The target was an HTH cro/C1-type domain-containing protein from Desulfosporosinus.

Target sequence: MSIGRIISMNIKFFRKSKRLTQEMLAEKVEVSSVYISYIERGSKVPSLELLERISNALGVNPALLLFQENDPKDLEIKKLVGTVSGLEKSTIQFINEMVIAFLNFKDPTHS

Starting antibody Fv, numbered sequentially along each chain: VH: QVQLQESGPGLVAPSQSLSITCTVSGFSLTSYGVNWVRQPPGKGLEWLGMITSSGSTYYNSALKSRLSISKDNSKSQVFLKMNSLHTDDTARYYCARNVFLVMDYWGQGTTVTVSS VL: DIVLTQSPASLSASVGETVTITCRASGNIGEGLAWYQQKQGKSPQLLVYYADYLEDGVPSRFSGSGSGTQYSLKINSLQPDDFGSYYCQHFSTVPYTFGGGTKLEIK

Modelled complex:
């Protein structure tokens, strides 16, 4: 699978995870919605500069747009990133504290 | 060229165990996982489980208590074991390479008949 | 577990026709769906992954679509080589499951 196809699939994944339409993403990165559609279908490959703007608009590190899941757990982690990446820092911190509290309750032998 | 080949016992008695070996070539088991899928005669496909490149295993919920998947990276082999066989376990058994959580290359399959 | 309901179970069509096979999921699978073709006596072959991405070497007359719980495989301008069985499979969560299959016969 080409790097261009990986990028297309990840842009679509994180855009949908943030509940953005193609039009909303296009507005954020200052391109046409048709061009976003071409990128997500794999008929156009974004420049590195546009890829960076897209990653910023999606609230994810550009490296995640190159990520390829090979383990079912990787997909679940990618879903979690998509869910939380657009939230405020304080909200993410609170969610992390809840996760830690849950893990301590479930396995109290791990500090 | 990517290839997978299943090798199994052919005929097995009920209540016994099934062991099938998937031998792979053209790729490394440290880079790609492998799925197991079966197909009873004249019926559809049923996912059995997988082993990832790192060695994590995942199983069909209904069969989990009877299944074990393991591998030997240095021999390029993946192993399926199924205990407590029933005649309903008669099927063609496939191994398939995992890529992006889908199955891009399949072996030709091996038929296992469970009969007394 | 996610159940995939494929329809129709069987279908006859003539060369040159366009056919559509559907796959309905019991829960949202987030486009984590693949389509496989199995010709009689052969192993399955990947056609489509992530609902609408075509595997390399698959003719462009095949296309996948859908989102949420509803997915389709469309075959334009049916060829004699296209008959066989078609299966959808989800990979959105473990365990993976297949649809019941669609047998496509040429009239």
């Amino acid at each position: 699978m080409s790097i261009g196809r990986i990028i297309s699939m990840n842009i679509k994944f994180f855009r949908k995870s943030k509940r953005l339409t193609q039009e909303m993403l296009a507005e954020k990165v200052e391109v046409s919605s048709v061009y976003i559609s071409y990128i997500e279908r794999g008929s156009k490959v974004p420049s590195l500069e546009l890829l960076e703007r897209i990653s910023n608009a999606l609230g994810v590190n550009p490296a995640l747009l190159l990520f390829q899941e090979n383990d079912p757990k990787d997909l679940e982690i990618k879903k979690l990133v998509g869910t939380v990446s657009g939230l405020e820092k304080s909200t993410i911190q609170f969610i992390n504290e809840m996760v830690i509290a849950f893990l301590n309750f479930k396995d109290p032998t791990h500090s | 060229q990517v290839q997978l080949q299943e090798s199994g016992p052919g005929l097995v008695a009920p209540s016994q165990s099934l062991s099938i070996t998937c031998t792979v070539s053209g790729f490394s088991l440290t880079s790609y996982g492998v799925n197991w899928v079966r197909q009873p005669p004249g019926k559809g496909l049923e996912w059995l489980g997988m082993i990832t490149s790192s060695g994590s295993t995942y199983y069909n919920s209904a069969l989990k208590s009877r299944l074990s998947i393991s591998k030997d990276n240095s021999k390029s082999q993946v192993f399926l074991k199924m205990n407590s066989l029933h005649t309903d376990d008669t099927a063609r058994y496939y191994c398939a390479r995992n890529v992006f959580l889908v199955m891009d290359y399949w072996g030709q399959g091996t038929t296992v008949t469970v009969s007394s | 577990d996610i159940v995939l309901t494929q329809s129709p179970a069987s279908l006859s069509a003539s060369v040159g026709e366009t056919v559509t096979i559907t796959c309905r999921a019991s829960g949202n699978i987030g486009e984590g769906l693949a389509w496989y073709q199995q010709k009689q006596g052969k192993s399955p072959q990947l056609l489509v992954y992530y609902a609408d991405y075509l595997e390399d070497g698959v003719p462009s007359r095949f296309s996948g679509s859908g989102s949420g719980t509803q997915y389709s495989l469309k075959i334009n301008s049916l060829q004699p080589d296209d008959f066989g069985s078609y299966y959808c499979q989800h990979f959105s969560t473990v365990p993976y499951t297949f649809g019941g299959g669609t047998k496509l016969e040429i009239k």

All structures and binding effects described here were predicted by computation, and none was measured.

In trial 1, the light D52N variant's predicted binding paralleled that of the starting design, which remained the template. This CDR-L2 position traded a salt bridge with target K12 for a hydrogen bond, suggesting that its charge was dispensable.

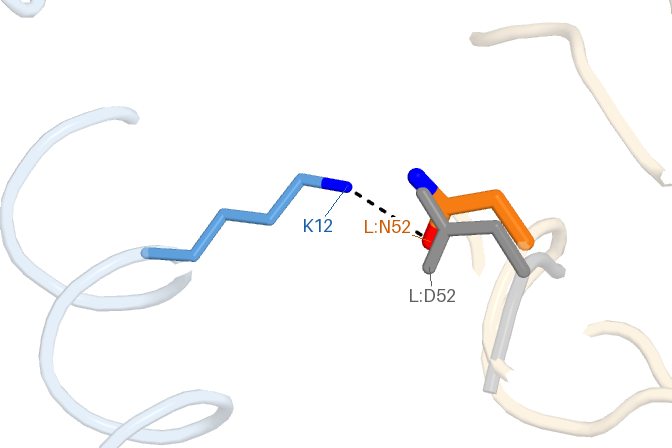
Light D52N beside target K12, with the old side chain in gray, the new one in orange and the target in blue. The close-ups each come from a single predicted structure, whose polar contacts are dashed; the description keeps to bonds found in a majority of the models.

Trial 2 combined light E31Y and Y49D, and predicted binding was impaired. In CDR-L1, light Y31 packed against target K12 and K16 but replaced the K16 salt bridge with a hydrogen bond. Framework residue light D49 formed a salt bridge with target R5 while giving up tyrosine's packing on M1 and M9. Either loss could have outweighed the gains.

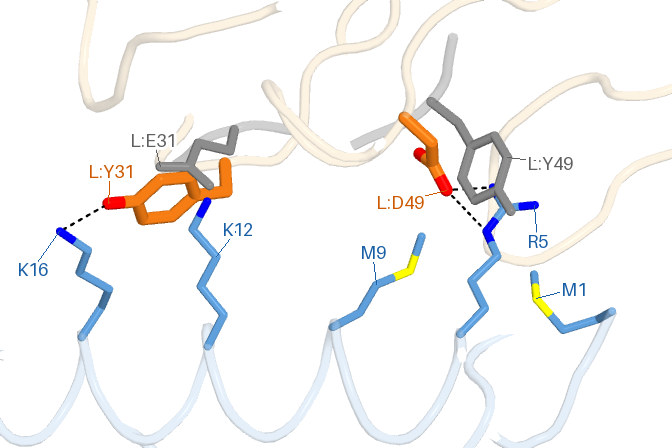
Light E31Y and Y49D with target M1, R5, M9, K12 and K16.

For light Y50G in trial 3, no effect on affinity was expected. The CDR-L2 tyrosine had packed on target M9 and hydrogen-bonded to E69, whereas glycine only grazed M9. Light Y53 picked up packing on target R41, perhaps compensating.

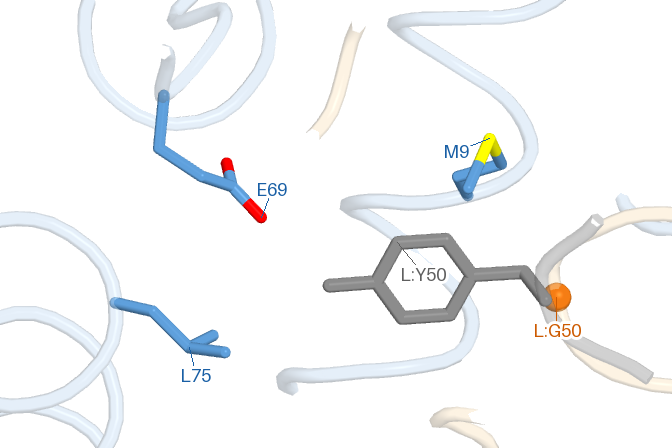
Light Y50G with target M9, E69 and L75.

Once trial 4 introduced heavy F100N and light S92N, the antibody became a tighter binder in the model, and this became the template. In CDR-H3, heavy N100 still packed on target M1 and Q68, though it left I6. In CDR-L3, light N92 kept the backbone hydrogen bond to target K79 and added another through its side chain, while light Y53 gained packing on target E40. Neither swap could be credited alone.

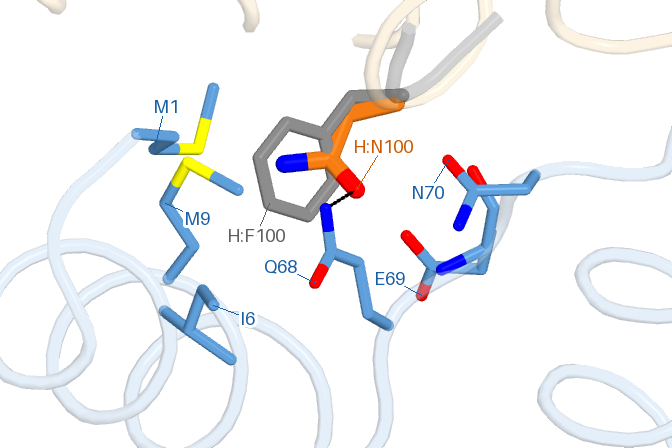
Heavy F100N with target M1, I6, M9, Q68, E69 and N70.

In trial 5, the variant with heavy L101Y and light Y53R was predicted to underperform the template by a wide margin. The CDR-H3 leucine had packed on target E69, D71, P72 and L75; tyrosine hydrogen-bonded to the target backbone but lost the D71 and P72 packing. Light R53 kept hydrogen bonds to target S8 and E40 but stopped packing on S8, M9, K12 and R41. Nearby contacts also shifted, suggesting a poorer overall fit.

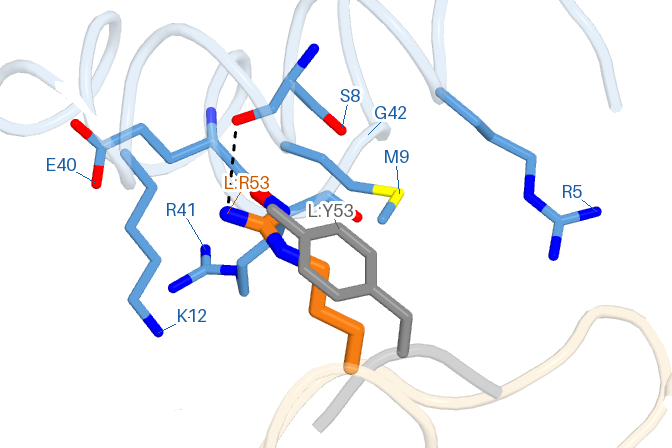
Light Y53R with target R5, S8, M9, K12, E40, R41 and G42.

Trial 6 paired light G32Y with N92G, and computed binding was essentially unchanged. In CDR-L1, where glycine had made no lasting contact, tyrosine packed on target F13 and L75. Light G92 kept only the backbone hydrogen bond to target K79, and heavy N100 left target Q68. Gains and losses may have cancelled.

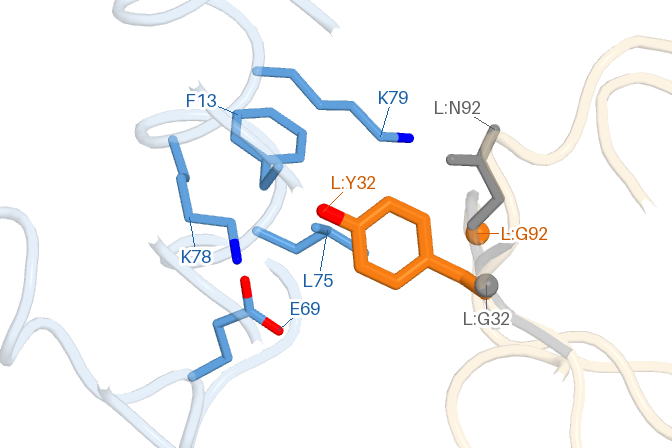
Light G32Y and N92G with target F13, E69, L75, K78 and K79.

Trial 7 made light Y49L, with no expected effect on affinity. Leucine stayed against target M1 but lost the M9 packing and the hydrogen bond to R5. Apparently a smaller nonpolar side chain sufficed here.

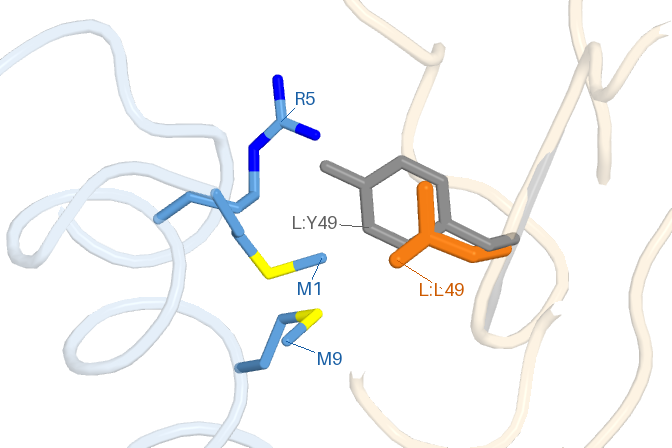
Light Y49L with target M1, R5 and M9.

With light D52I in trial 8, the antibody was modelled as neither a tighter nor a weaker binder. Isoleucine merely brushed target K12, E40 and R41, so the salt bridge to K12 again seemed to contribute little.

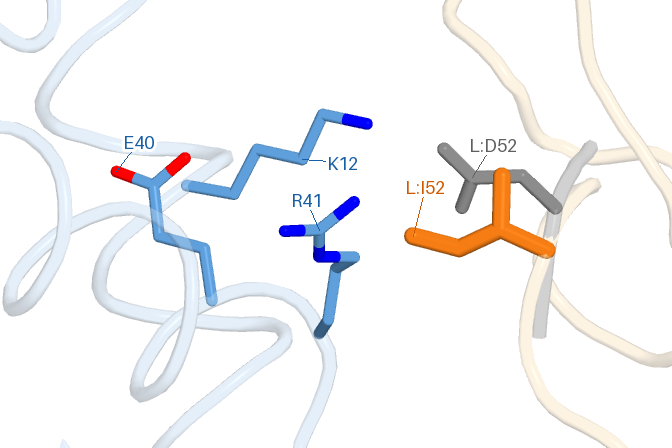
Light D52I with target K12, E40 and R41.

In trial 9, the light N92F variant's predicted binding roughly matched the template's. The ring packed against target K79 in place of the side-chain hydrogen bond, and the backbone bond survived. Lysine offers a hydrocarbon stem as well as a charged tip, which may explain why both side chains suited it.

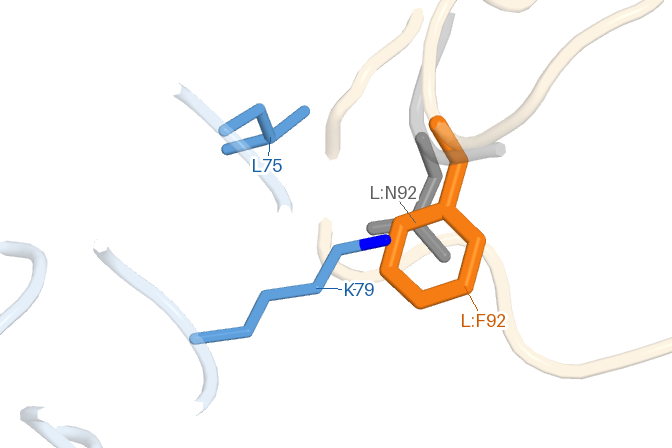
Light N92F with target L75 and K79.

Trial 10 brought in light D52W and V94Y, and modelled binding was impaired. Tryptophan hardly reached target K12, and the CDR-L3 tyrosine lost valine's packing on target P72. Light E31 and Y53 also shed contacts. Since light position 52 had already done without its salt bridge, the loss at P72 or the added bulk seemed likelier causes.

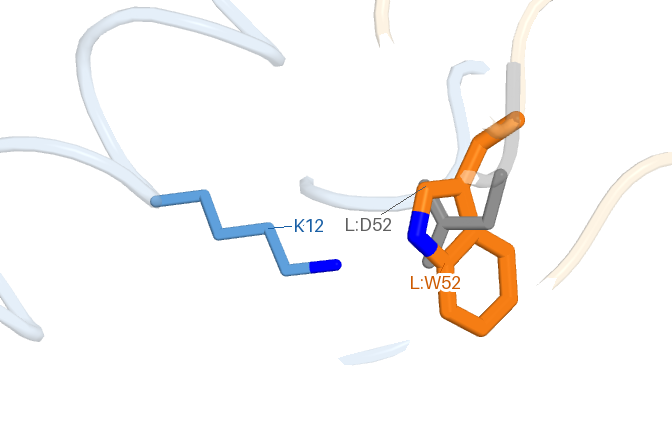
Light D52W beside target K12.

In trial 11, the predicted effect of heavy Y58R with light T93N on affinity was severely detrimental. The CDR-H2 tyrosine had hydrogen-bonded to target D71 and packed on D71 and P72, while light T93 had only skimmed target E76 and K79. Losing the ring was the more plausible cause, but the variant could not be placed reliably on the target, so its contacts were unknown.

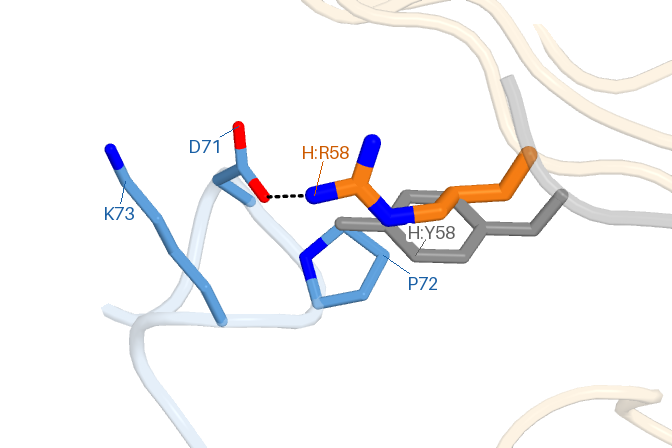
Heavy Y58R with target D71, P72 and K73.

Once light G32F was introduced in trial 12, the antibody became a tighter binder by prediction, and the swap joined the template. Phenylalanine packed on target F13, L75 and K79, apparently covering a nonpolar patch that glycine had left unused. Tyrosine had reached F13 and L75 in trial 6 without a net gain, but its hydroxyl or the accompanying light N92G might have offset the benefit.

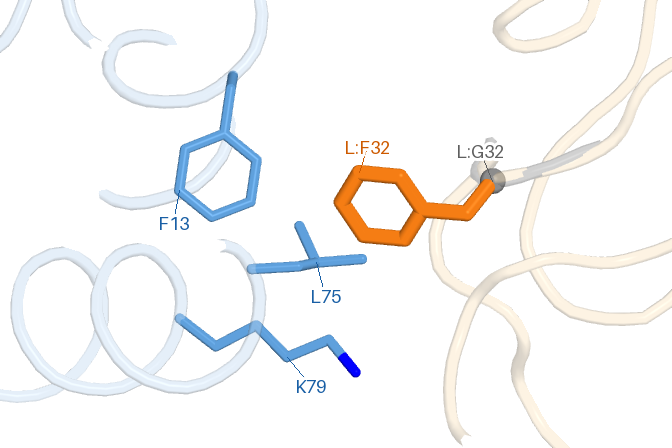
Light G32F with target F13, L75 and K79.

In trial 13, the light N92D variant's computed binding paralleled the template's. Aspartate turned the side-chain hydrogen bond with target K79 into a salt bridge and retained the backbone bond. An exposed charge pair must compete with water, which may explain why it brought no advantage.

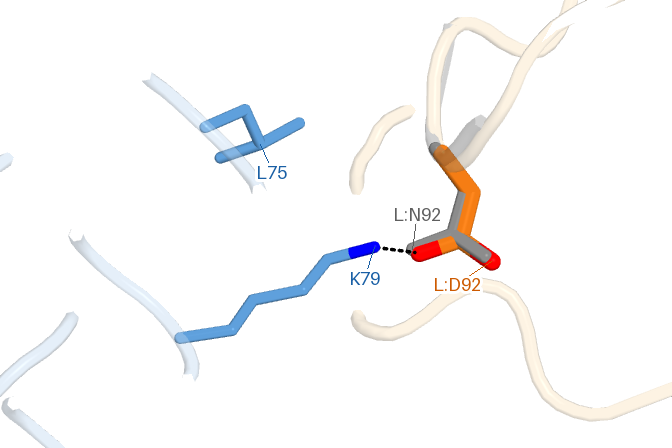
Light N92D with target L75 and K79.

In trial 14, light Y53F left predicted binding about the same. Removing the hydroxyl cost this CDR-L2 residue its hydrogen bonds to the backbone of target S8 and E40, but the ring packed on S8, M9, K12 and E40, and light Y50 gained contacts with target K12. The ring seemed to matter more than the hydroxyl.

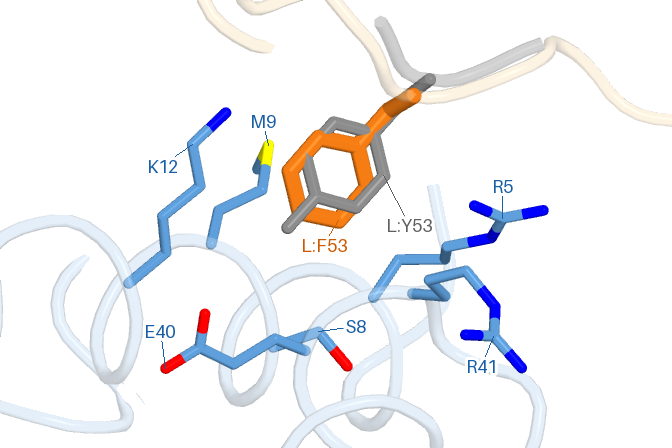
Light Y53F with target R5, S8, M9, K12, E40 and R41.

The expected effect of heavy T52Y on affinity, in trial 15, was detrimental. The CDR-H2 threonine had packed on target D71, and tyrosine touched both D71 and N70. Contacts were added elsewhere too, so they did not explain the decline.

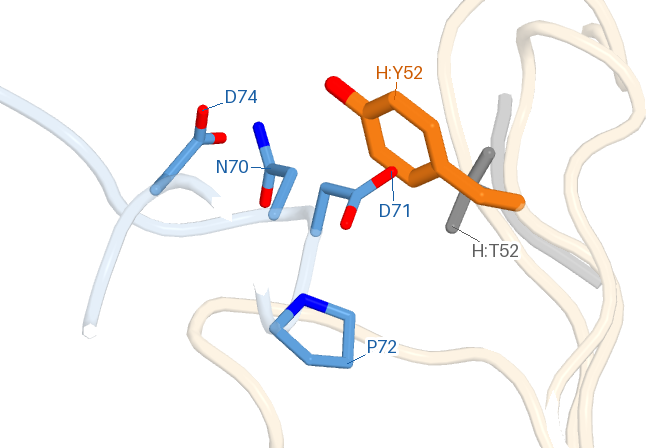
Heavy T52Y with target N70, D71, P72 and D74.

With light F91Y in trial 16, the antibody became a tighter binder in the model, and the swap was carried forward. Both rings only grazed target L75 from CDR-L3. However, heavy N100 now hydrogen-bonded to the backbone and side chain of target E69, and light Y50 packed on target K12, although light Y53 left target R41. The benefit was probably indirect, through the positioning of neighboring loops.

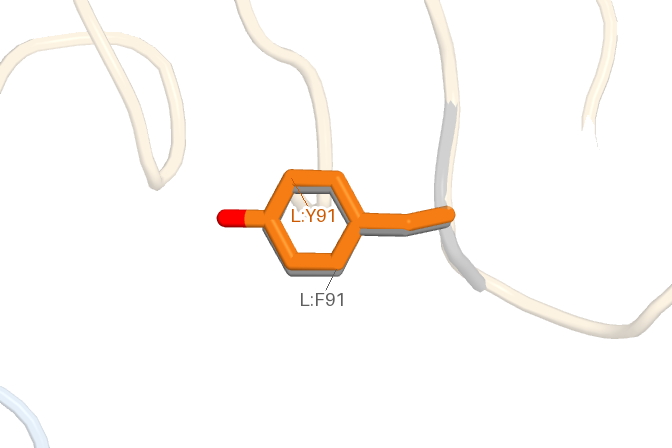
Light F91Y, with no target residue near enough to be drawn.

In trial 17, the variant with heavy N100L and light F32G was predicted to underperform the template. Leucine packed on target M1 and Q68 but could not keep asparagine's hydrogen bonds to E69. Glycine gave up the packing on target F13, L75 and K79. Trial 12 suggested that this reversion was costly, leaving the leucine's share uncertain.

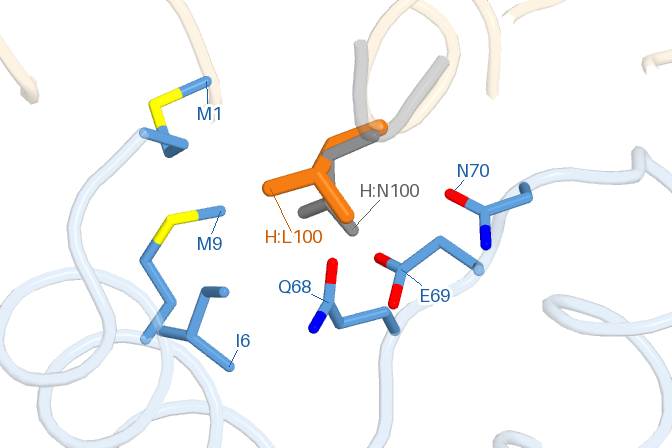
Heavy N100L with target M1, I6, M9, Q68, E69 and N70.

In trial 18, light Y49K impaired predicted binding. Lysine still packed on target M1 and M9, but put a positive charge beside R5, and heavy N100 lost its bond to the target E69 backbone. Because leucine had given up the R5 hydrogen bond without penalty, repulsion was a likelier cause than that missing bond.

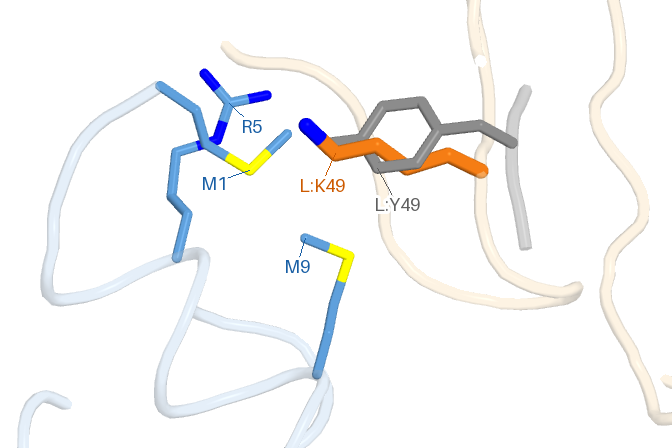
Light Y49K with target M1, R5 and M9.

The best design was the template from trial 16, carrying heavy F100N and light G32F, F91Y and S92N. It was predicted to bind far better than the starting antibody, with a confidently modelled interface.

Final sequence: VH: QVQLQESGPGLVAPSQSLSITCTVSGFSLTSYGVNWVRQPPGKGLEWLGMITSSGSTYYNSALKSRLSISKDNSKSQVFLKMNSLHTDDTARYYCARNVNLVMDYWGQGTTVTVSS VL: DIVLTQSPASLSASVGETVTITCRASGNIGEFLAWYQQKQGKSPQLLVYYADYLEDGVPSRFSGSGSGTQYSLKINSLQPDDFGSYYCQHYNTVPYTFGGGTKLEIK

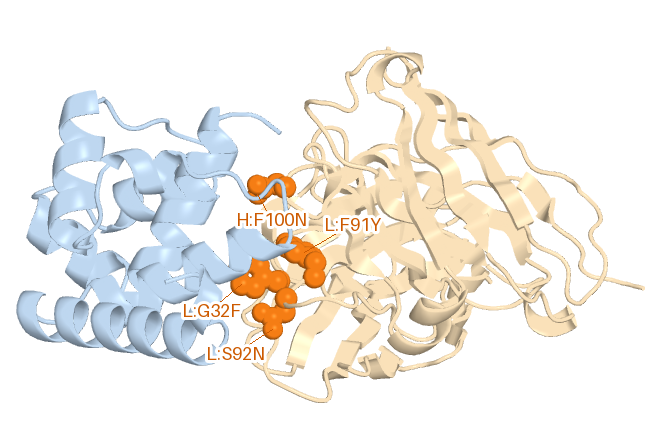
The final complex, with the target in pale blue, the antibody in pale orange and the changed side chains as orange spheres.

Overall, the predictions favored phenylalanine at light 32 against target F13, L75 and K79, and tyrosine at light 91, apparently supporting hydrogen bonds from heavy N100 to target E69. Around target D71 and P72, they favored keeping heavy T52, Y58 and L101 and light V94. Every variant that altered these fared worse, although only heavy T52Y was tested alone.

Along the target helix bearing R5, M9, K12 and K16, the preferred arrangement was an uncharged, largely nonpolar residue at light 49 and an aromatic ring at light 53, with light E31 retained opposite the lysines. Light 50 tolerated glycine, light 52 accepted asparagine or isoleucine, and light 92 held its backbone bond to target K79 with every side chain tried. The changes to avoid were a positive charge beside target R5, bulkier residues around D71 and P72, and trading established packing for new polar contacts.